Side-chain substitutions in a nanobody against a DUF1652 protein

The target is a DUF1652 domain-containing protein from the Pseudomonas syringae group.

Target sequence: MYSKPDLQRVLETAFLPSRCECVIAGETFSVKLFNPESGDIELYVTGMPLSDLASSRSIAHLVLSLREQRDLMAKMELSMRRLA

Starting nanobody, numbered sequentially along the chain: EVQLLESGGGLVQAGDSLRLSCAASGRRSVIPTMGWFRQAPGKEREFVAAINVIGRITYYADSVKGRFTISRDNAKNTVYLQMNSLKPEDTAIYYCAASDAVIYGDPDSESVYDYWGQGTQVTVSS

In silico complex, binder last:
Amino acid sequence: MYSKPDLQRVLETAFLPSRCECVIAGETFSVKLFNPESGDIELYVTGMPLSDLASSRSIAHLVLSLREQRDLMAKMELSMRRLA
Amino acid sequence: EVQLLESGGGLVQAGDSLRLSCAASGRRSVIPTMGWFRQAPGKEREFVAAINVIGRITYYADSVKGRFTISRDNAKNTVYLQMNSLKPEDTAIYYCAASDAVIYGDPDSESVYDYWGQGTQVTVSS
Repeated sequence: MYSKPDLQRVLETAFLPSRCECVIAGETFSVKLFNPESGDIELYVTGMPLSDLASSRSIAHLVLSLREQRDLMAKMELSMRRLA
Repeated sequence: EVQLLESGGGLVQAGDSLRLSCAASGRRSVIPTMGWFRQAPGKEREFVAAINVIGRITYYADSVKGRFTISRDNAKNTVYLQMNSLKPEDTAIYYCAASDAVIYGDPDSESVYDYWGQGTQVTVSS
């Protein structure tokens, strides 16, 4: 359904204002989300199967999942600072 | 500048247990994926186990399933490998590895890991 460049464009707009870099390699893909002001990586995931990108529905599930993981990483980072 | 330091290796008898630890230090406070590889003399380095921070999902090589358990302490950026029912075939240098990425799917490729420890020797005598 989607070409590789179309998939990248869809993913790269799904997380604004966070900057998203998507790389598709073979049968898997990766996503990096960057803080737009600091440039720090908010989330980096790799090894996700291309089947997650097969339909509009699977992409919507992926986006929701990645946003949840970004939030979890932020919570863990805060928790580590409070213990330090 | 993440640095990984392994400990807990040694010489044991077949059937014994050992627990390896790997502490990460440096600027990063949360490391998304940590794991273990091993290299026996004359063989290629092979995947043992990995654990990611999201959902605490664990992965194991078939040869160690049921005998080895990976765990982590996120507050200390420390990963552990509990090795039970050790066999002479488990003799190897065990390397800690870590990635800036949450790794889904098969984490057994060395190329997805960004940081490597110096290794700790485990020797299992018969």

All structures and outcomes described here were computed from models of the binding interface, and none was measured.

The first step changed Val102 to Phe in the binder's CDR3, and the modelled interaction got weaker. Valine had rested against target Val45 while its backbone hydrogen-bonded to Tyr44 and Thr46, along a target strand. Phenylalanine kept all this and also reached target Leu43 and Met73. Extra contact did not help, perhaps because the ring was too bulky here, and the starting design remained the baseline.

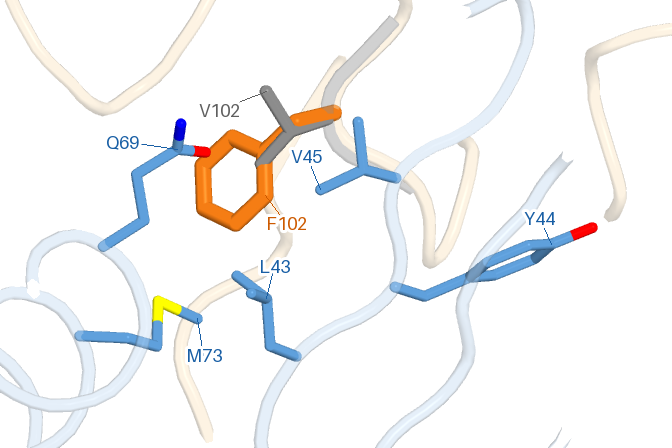
Val102 to Phe near target Leu43, Tyr44, Val45 and Met73, with the old side chain gray, the new one orange and target residues blue. Here and below, any dashes link polar atoms that lie close in one sampled model; the description keeps to bonds found in a majority of the models.

Gly105 to Pro, also in CDR3, was expected to enhance affinity and became part of the baseline. Both residues only grazed target Gly47, but the binder's neighbouring Tyr104 now settled against that glycine. Proline restricts a backbone that glycine leaves flexible, so it may have steadied the loop.

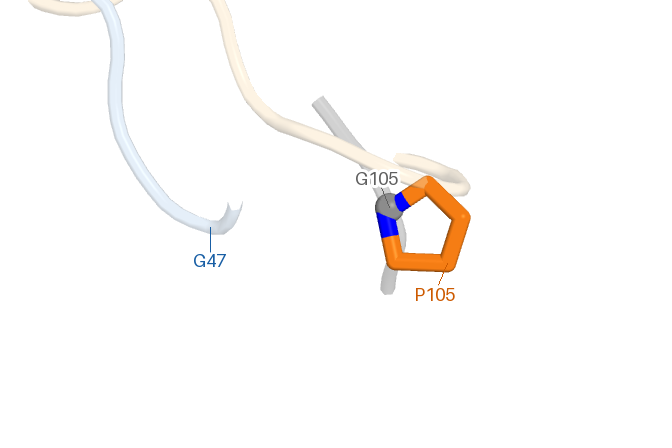
Gly105 to Pro beside target Gly47.

Changing CDR3 Ile103 to Ser was predicted to be severely damaging and was rejected. Either side chain only brushed target Thr46, yet with serine, binder Ala101 lost its contact with Thr46 and binder Tyr104 lost target Val45. The branched, nonpolar isoleucine probably helped hold its neighbours in position.

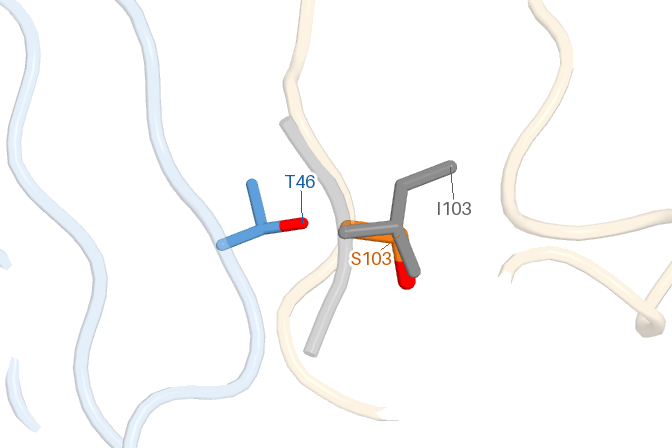
Ile103 to Ser beside target Thr46.

Val102 to Leu gave a poorer predicted binder, so valine stayed. The backbone bonds to target Tyr44 and Thr46 and the contact with Val45 all persisted, leaving no visible cause. Valine branches close to the backbone and favors an extended strand, which may suit this position better than the longer leucine.

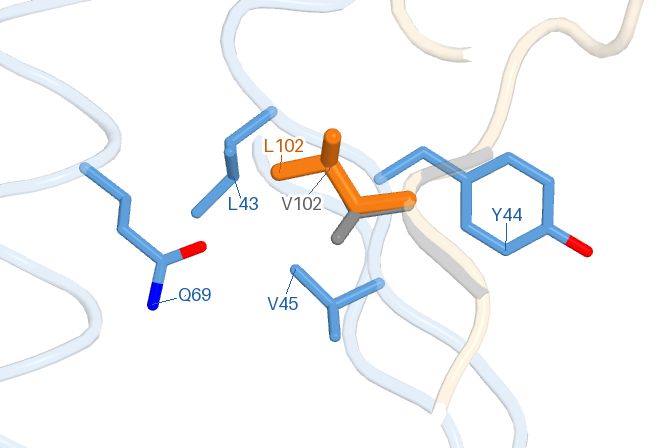
Val102 to Leu with target Leu43, Tyr44, Val45 and Gln69.

In CDR2, Gly55 to Arg had a positive predicted effect and was carried forward. Glycine had made no consistent contact, whereas the long, positively charged arginine formed a hydrogen bond with target Ser65 and a salt bridge with Glu68. Binder Ala101 slipped away from target Thr46. The new polar links may have contributed, though one comparison could not establish that.

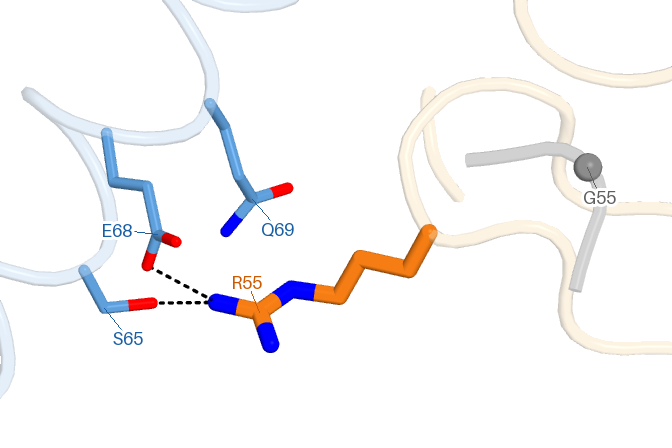
Gly55 to Arg near target Ser65, Glu68 and Gln69, with the old binder laid onto the new pose.

Ser111 to Glu in CDR3 left predicted affinity about the same and was not kept. Neither residue held any steady contact with the target. Elsewhere, binder Ala101 regained target Thr46 and binder Arg55 lost its salt bridge to Glu68, with no net consequence.

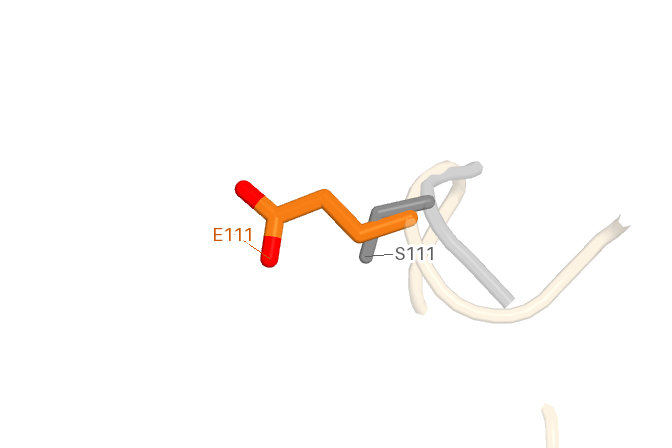
Ser111 to Glu, with no target residue close enough to be drawn.

With Pro32 to Trp in CDR1, the predicted effect was strongly negative, and the baseline stood. Proline had lain at the edge of target Met73. The tryptophan variant could not be placed reliably on the target, so its contacts cannot be interpreted. A large ring replacing a compact one may have crowded the site or disturbed the loop.

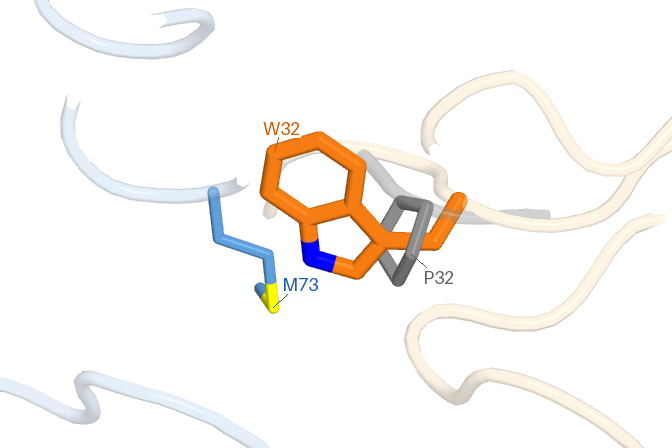
Pro32 to Trp near target Met73.

Arg55 to Thr was predicted to be tolerated, with little change either way, and arginine was retained. Threonine gave up the links to target Ser65 and Glu68 and made no lasting contact itself, while binder Tyr104 gained a hydrogen bond to target Gln69. Arginine's charge therefore seemed dispensable, although that new bond may have offset its loss.

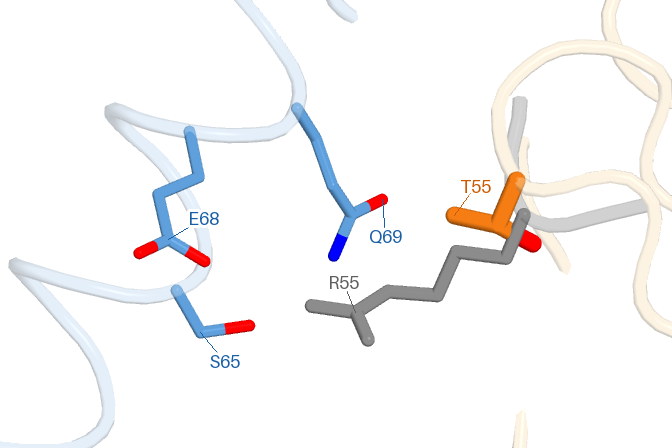
Arg55 to Thr near target Ser65, Glu68 and Gln69.

Replacing CDR3 Tyr104 with His made the modelled interaction much weaker, and tyrosine stayed. Histidine preserved the backbone bond to target Thr46 and the contacts with Gly47 and Met48, but no longer reached Val45. A new contact between binder Asn74 and target Met76 did not compensate. The smaller, more polar ring probably covered this nonpolar stretch of strand less well.

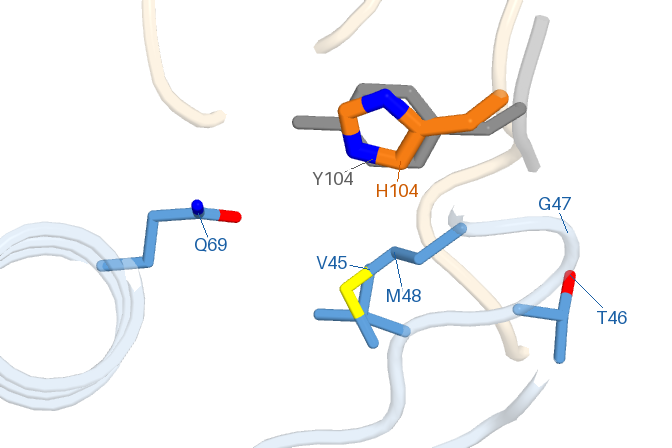
Tyr104 to His with target Val45, Thr46, Gly47, Met48 and Gln69.

Val30 to Leu in CDR1 was expected to reduce affinity sharply and was discarded. Valine had nestled against Met73, Met76, Glu77 and Met80 on a target helix, with a backbone hydrogen bond to Glu77. Leucine kept that bond and the methionines but lost the packing against Glu77. So large a penalty for a similarly nonpolar residue suggested that shape mattered here.

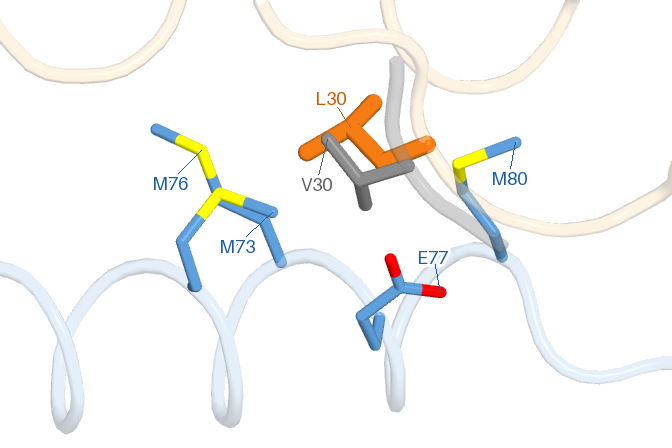
Val30 to Leu among target Met73, Met76, Glu77 and Met80.

Arg55 to His produced a far poorer predicted binder and was dropped. Histidine lost target Ser65 and Glu68 and only skimmed Leu72, while binder Ala101 recovered target Thr46. Threonine had lost the same polar links without penalty, so their absence was not a sufficient explanation. The ring itself may have fitted badly.

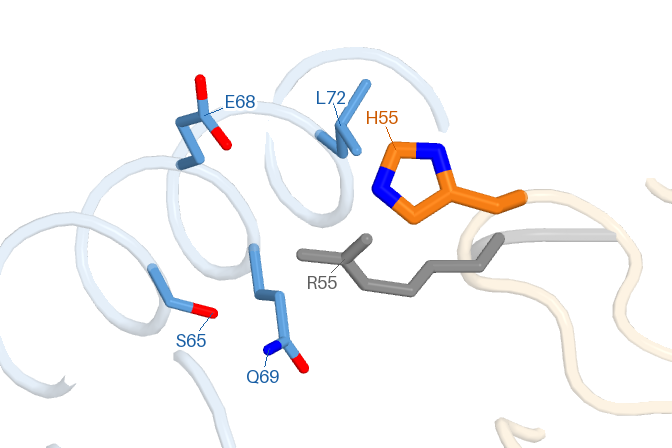
Arg55 to His near target Ser65, Glu68, Gln69 and Leu72.

For Pro32 to Thr the predicted effect was negative, and the baseline was unchanged. Threonine touched target Met73 as lightly as proline had, so contacts did not account for the result. Since tryptophan had also fared poorly, proline's contribution may lie in shaping CDR1.

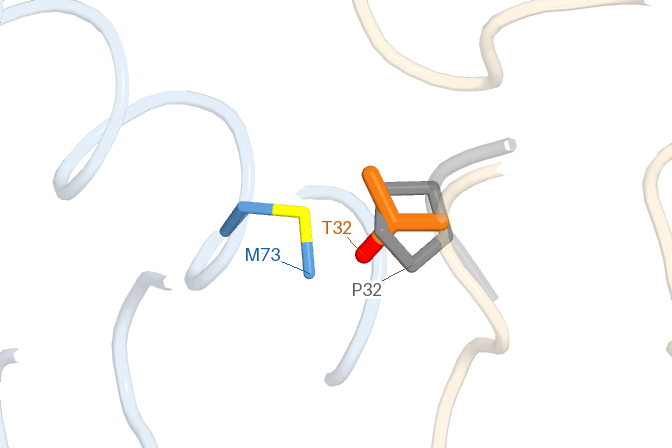
Pro32 to Thr near target Met73.

The step from Ile54 to Met in CDR2 greatly weakened the modelled interaction and was not adopted. Both residues lay against Gln69, Leu72 and Met73 of the target helix. However, binder Arg55 lost its salt bridge to Glu68, and framework Ala75 parted from target Leu83. The stiffer, branched isoleucine may have seated the binder better than flexible methionine did.

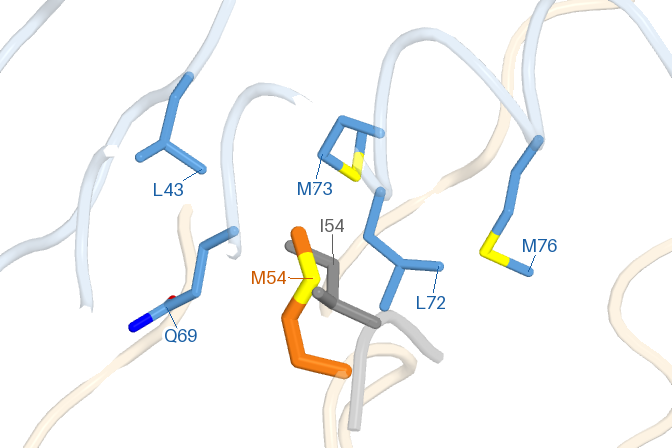
Ile54 to Met with target Gln69, Leu72, Met73 and Met76.

Val30 to Asn was predicted to be highly damaging, and valine was again retained. Asparagine still met target Met76 and Met80 but lost Met73 and Glu77, including the backbone bond, while binder Pro32 came into contact with Met73. A polar amide was probably a poor match for this methionine-rich surface.

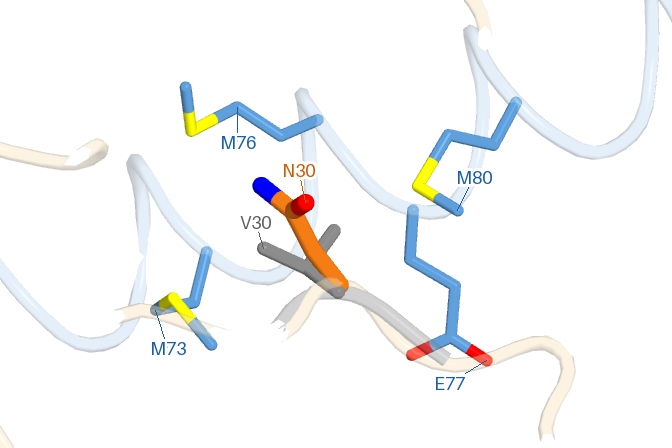
Val30 to Asn among target Met73, Met76, Glu77 and Met80.

Next door in CDR1, Ser29 to Ala was neutral for predicted affinity and was not taken up. Serine had made glancing contact with target Glu77 and Met80, and alanine with Glu77 alone. The hydroxyl apparently contributed little at this edge of the interface.

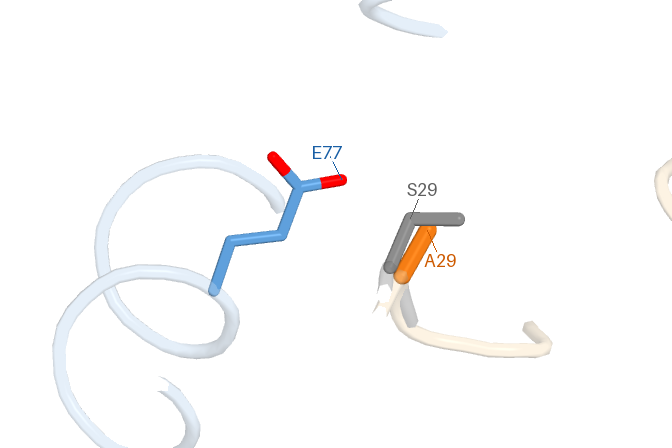
Ser29 to Ala beside target Glu77.

Val102 to Thr was expected to reduce affinity greatly, so the baseline held. Threonine kept the backbone bond to target Tyr44 but lost the one to Thr46, along with the Val45 contact. Binder Tyr104 also lost its hold on target Thr46 and Gly47, and the Arg55 salt bridge disappeared. New contacts from binder Pro32, Asp100 and Ile103 to target Met73, Ile41 and Val45, respectively, did not make up for this. Threonine is shaped like valine but has a hydroxyl in place of a methyl, so its polarity probably unsettled the strand pairing.

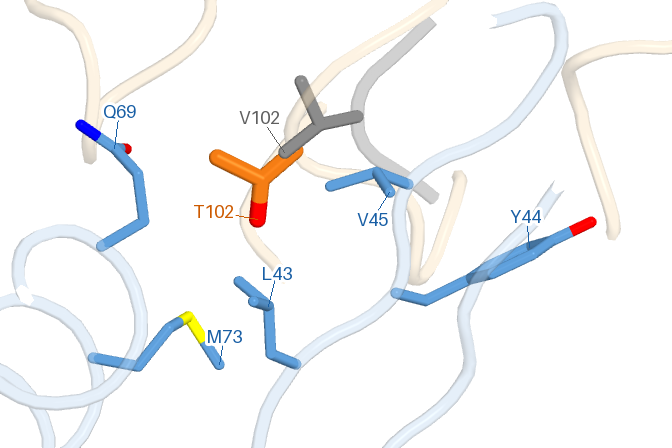
Val102 to Thr with target Leu43, Tyr44, Val45 and Met73.

Met34 to Trp in CDR1 was predicted to be advantageous and entered the baseline. Neither residue had a steady contact with the target. Binder Tyr104 gained a hydrogen bond to target Gln69, while Arg55 lost its salt bridge to Glu68. The benefit was presumably indirect, perhaps from the larger side chain supporting the loops, but the contacts did not establish a cause.

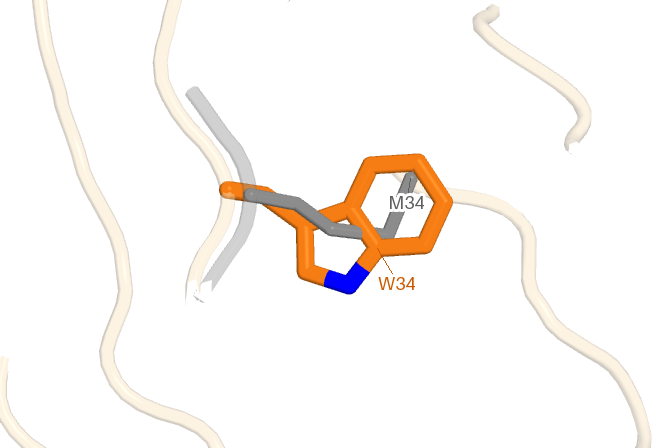
Met34 to Trp, with no target residue close enough to be drawn.

Pro105 to Tyr made no appreciable difference to the modelled interaction, and proline was kept. Tyrosine lay against target Thr46 and Gly47, where proline had only grazed Gly47. Meanwhile, binder Val53 lost target Met76 and binder Ala75 lost Leu83, so gains along the strand may have been cancelled by losses along the helix.

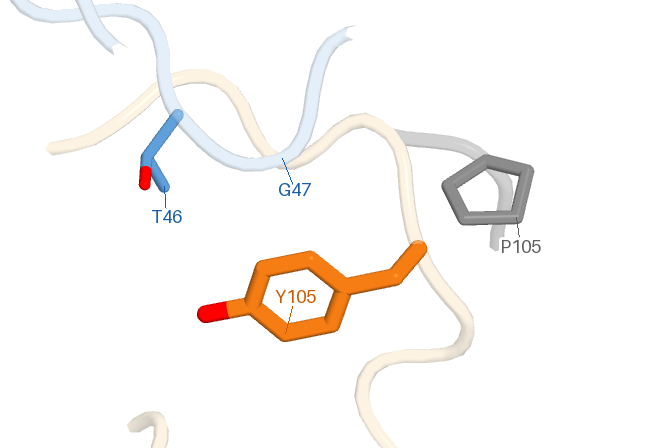
Pro105 to Tyr beside target Thr46 and Gly47.

The best design carried Met34 to Trp, Gly55 to Arg and Gly105 to Pro. It was a far better predicted binder than the starting nanobody, and its interface was modelled with confidence.

Final sequence: EVQLLESGGGLVQAGDSLRLSCAASGRRSVIPTWGWFRQAPGKEREFVAAINVIRRITYYADSVKGRFTISRDNAKNTVYLQMNSLKPEDTAIYYCAASDAVIYPDPDSESVYDYWGQGTQVTVSS

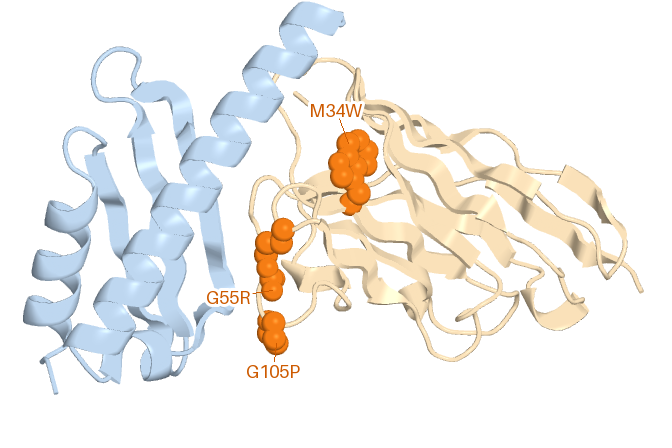
The whole final complex, with the target pale blue, the binder pale orange and side chains that differ from the start as orange spheres.

For this target, the predictions favor a binder that grips both a strand and a methionine-rich helix. Along the strand, binder Val102 and Tyr104 made backbone bonds to target Tyr44 and Thr46, with Ala101 alongside. Position 102 did best with a small, branched, nonpolar side chain. Position 104 favored tyrosine, which spanned target Val45, Gly47 and Met48 and hydrogen-bonded to Gln69. Along the helix, compact, branched, nonpolar residues were preferred: binder Val30 against target Met73, Met76, Glu77 and Met80, and binder Ile54 against Gln69, Leu72, Met73 and Met76. Binder Val53, Ala75 and Asn77 extended this surface but were not varied.

The predictions also favor binder residues with little direct contact, namely Pro32, Trp34, Ile103 and Pro105, which probably act through loop shape, although tyrosine served equally at 105. Position 55 accepted arginine or threonine, and the salt bridge to target Glu68 was absent from the best design. The models argue against longer or more polar replacements at binder positions 30 and 102, methionine at 54, histidine at 55 or 104, serine at 103, and tryptophan or threonine at 32. Added contacts alone were no guarantee of better predicted binding.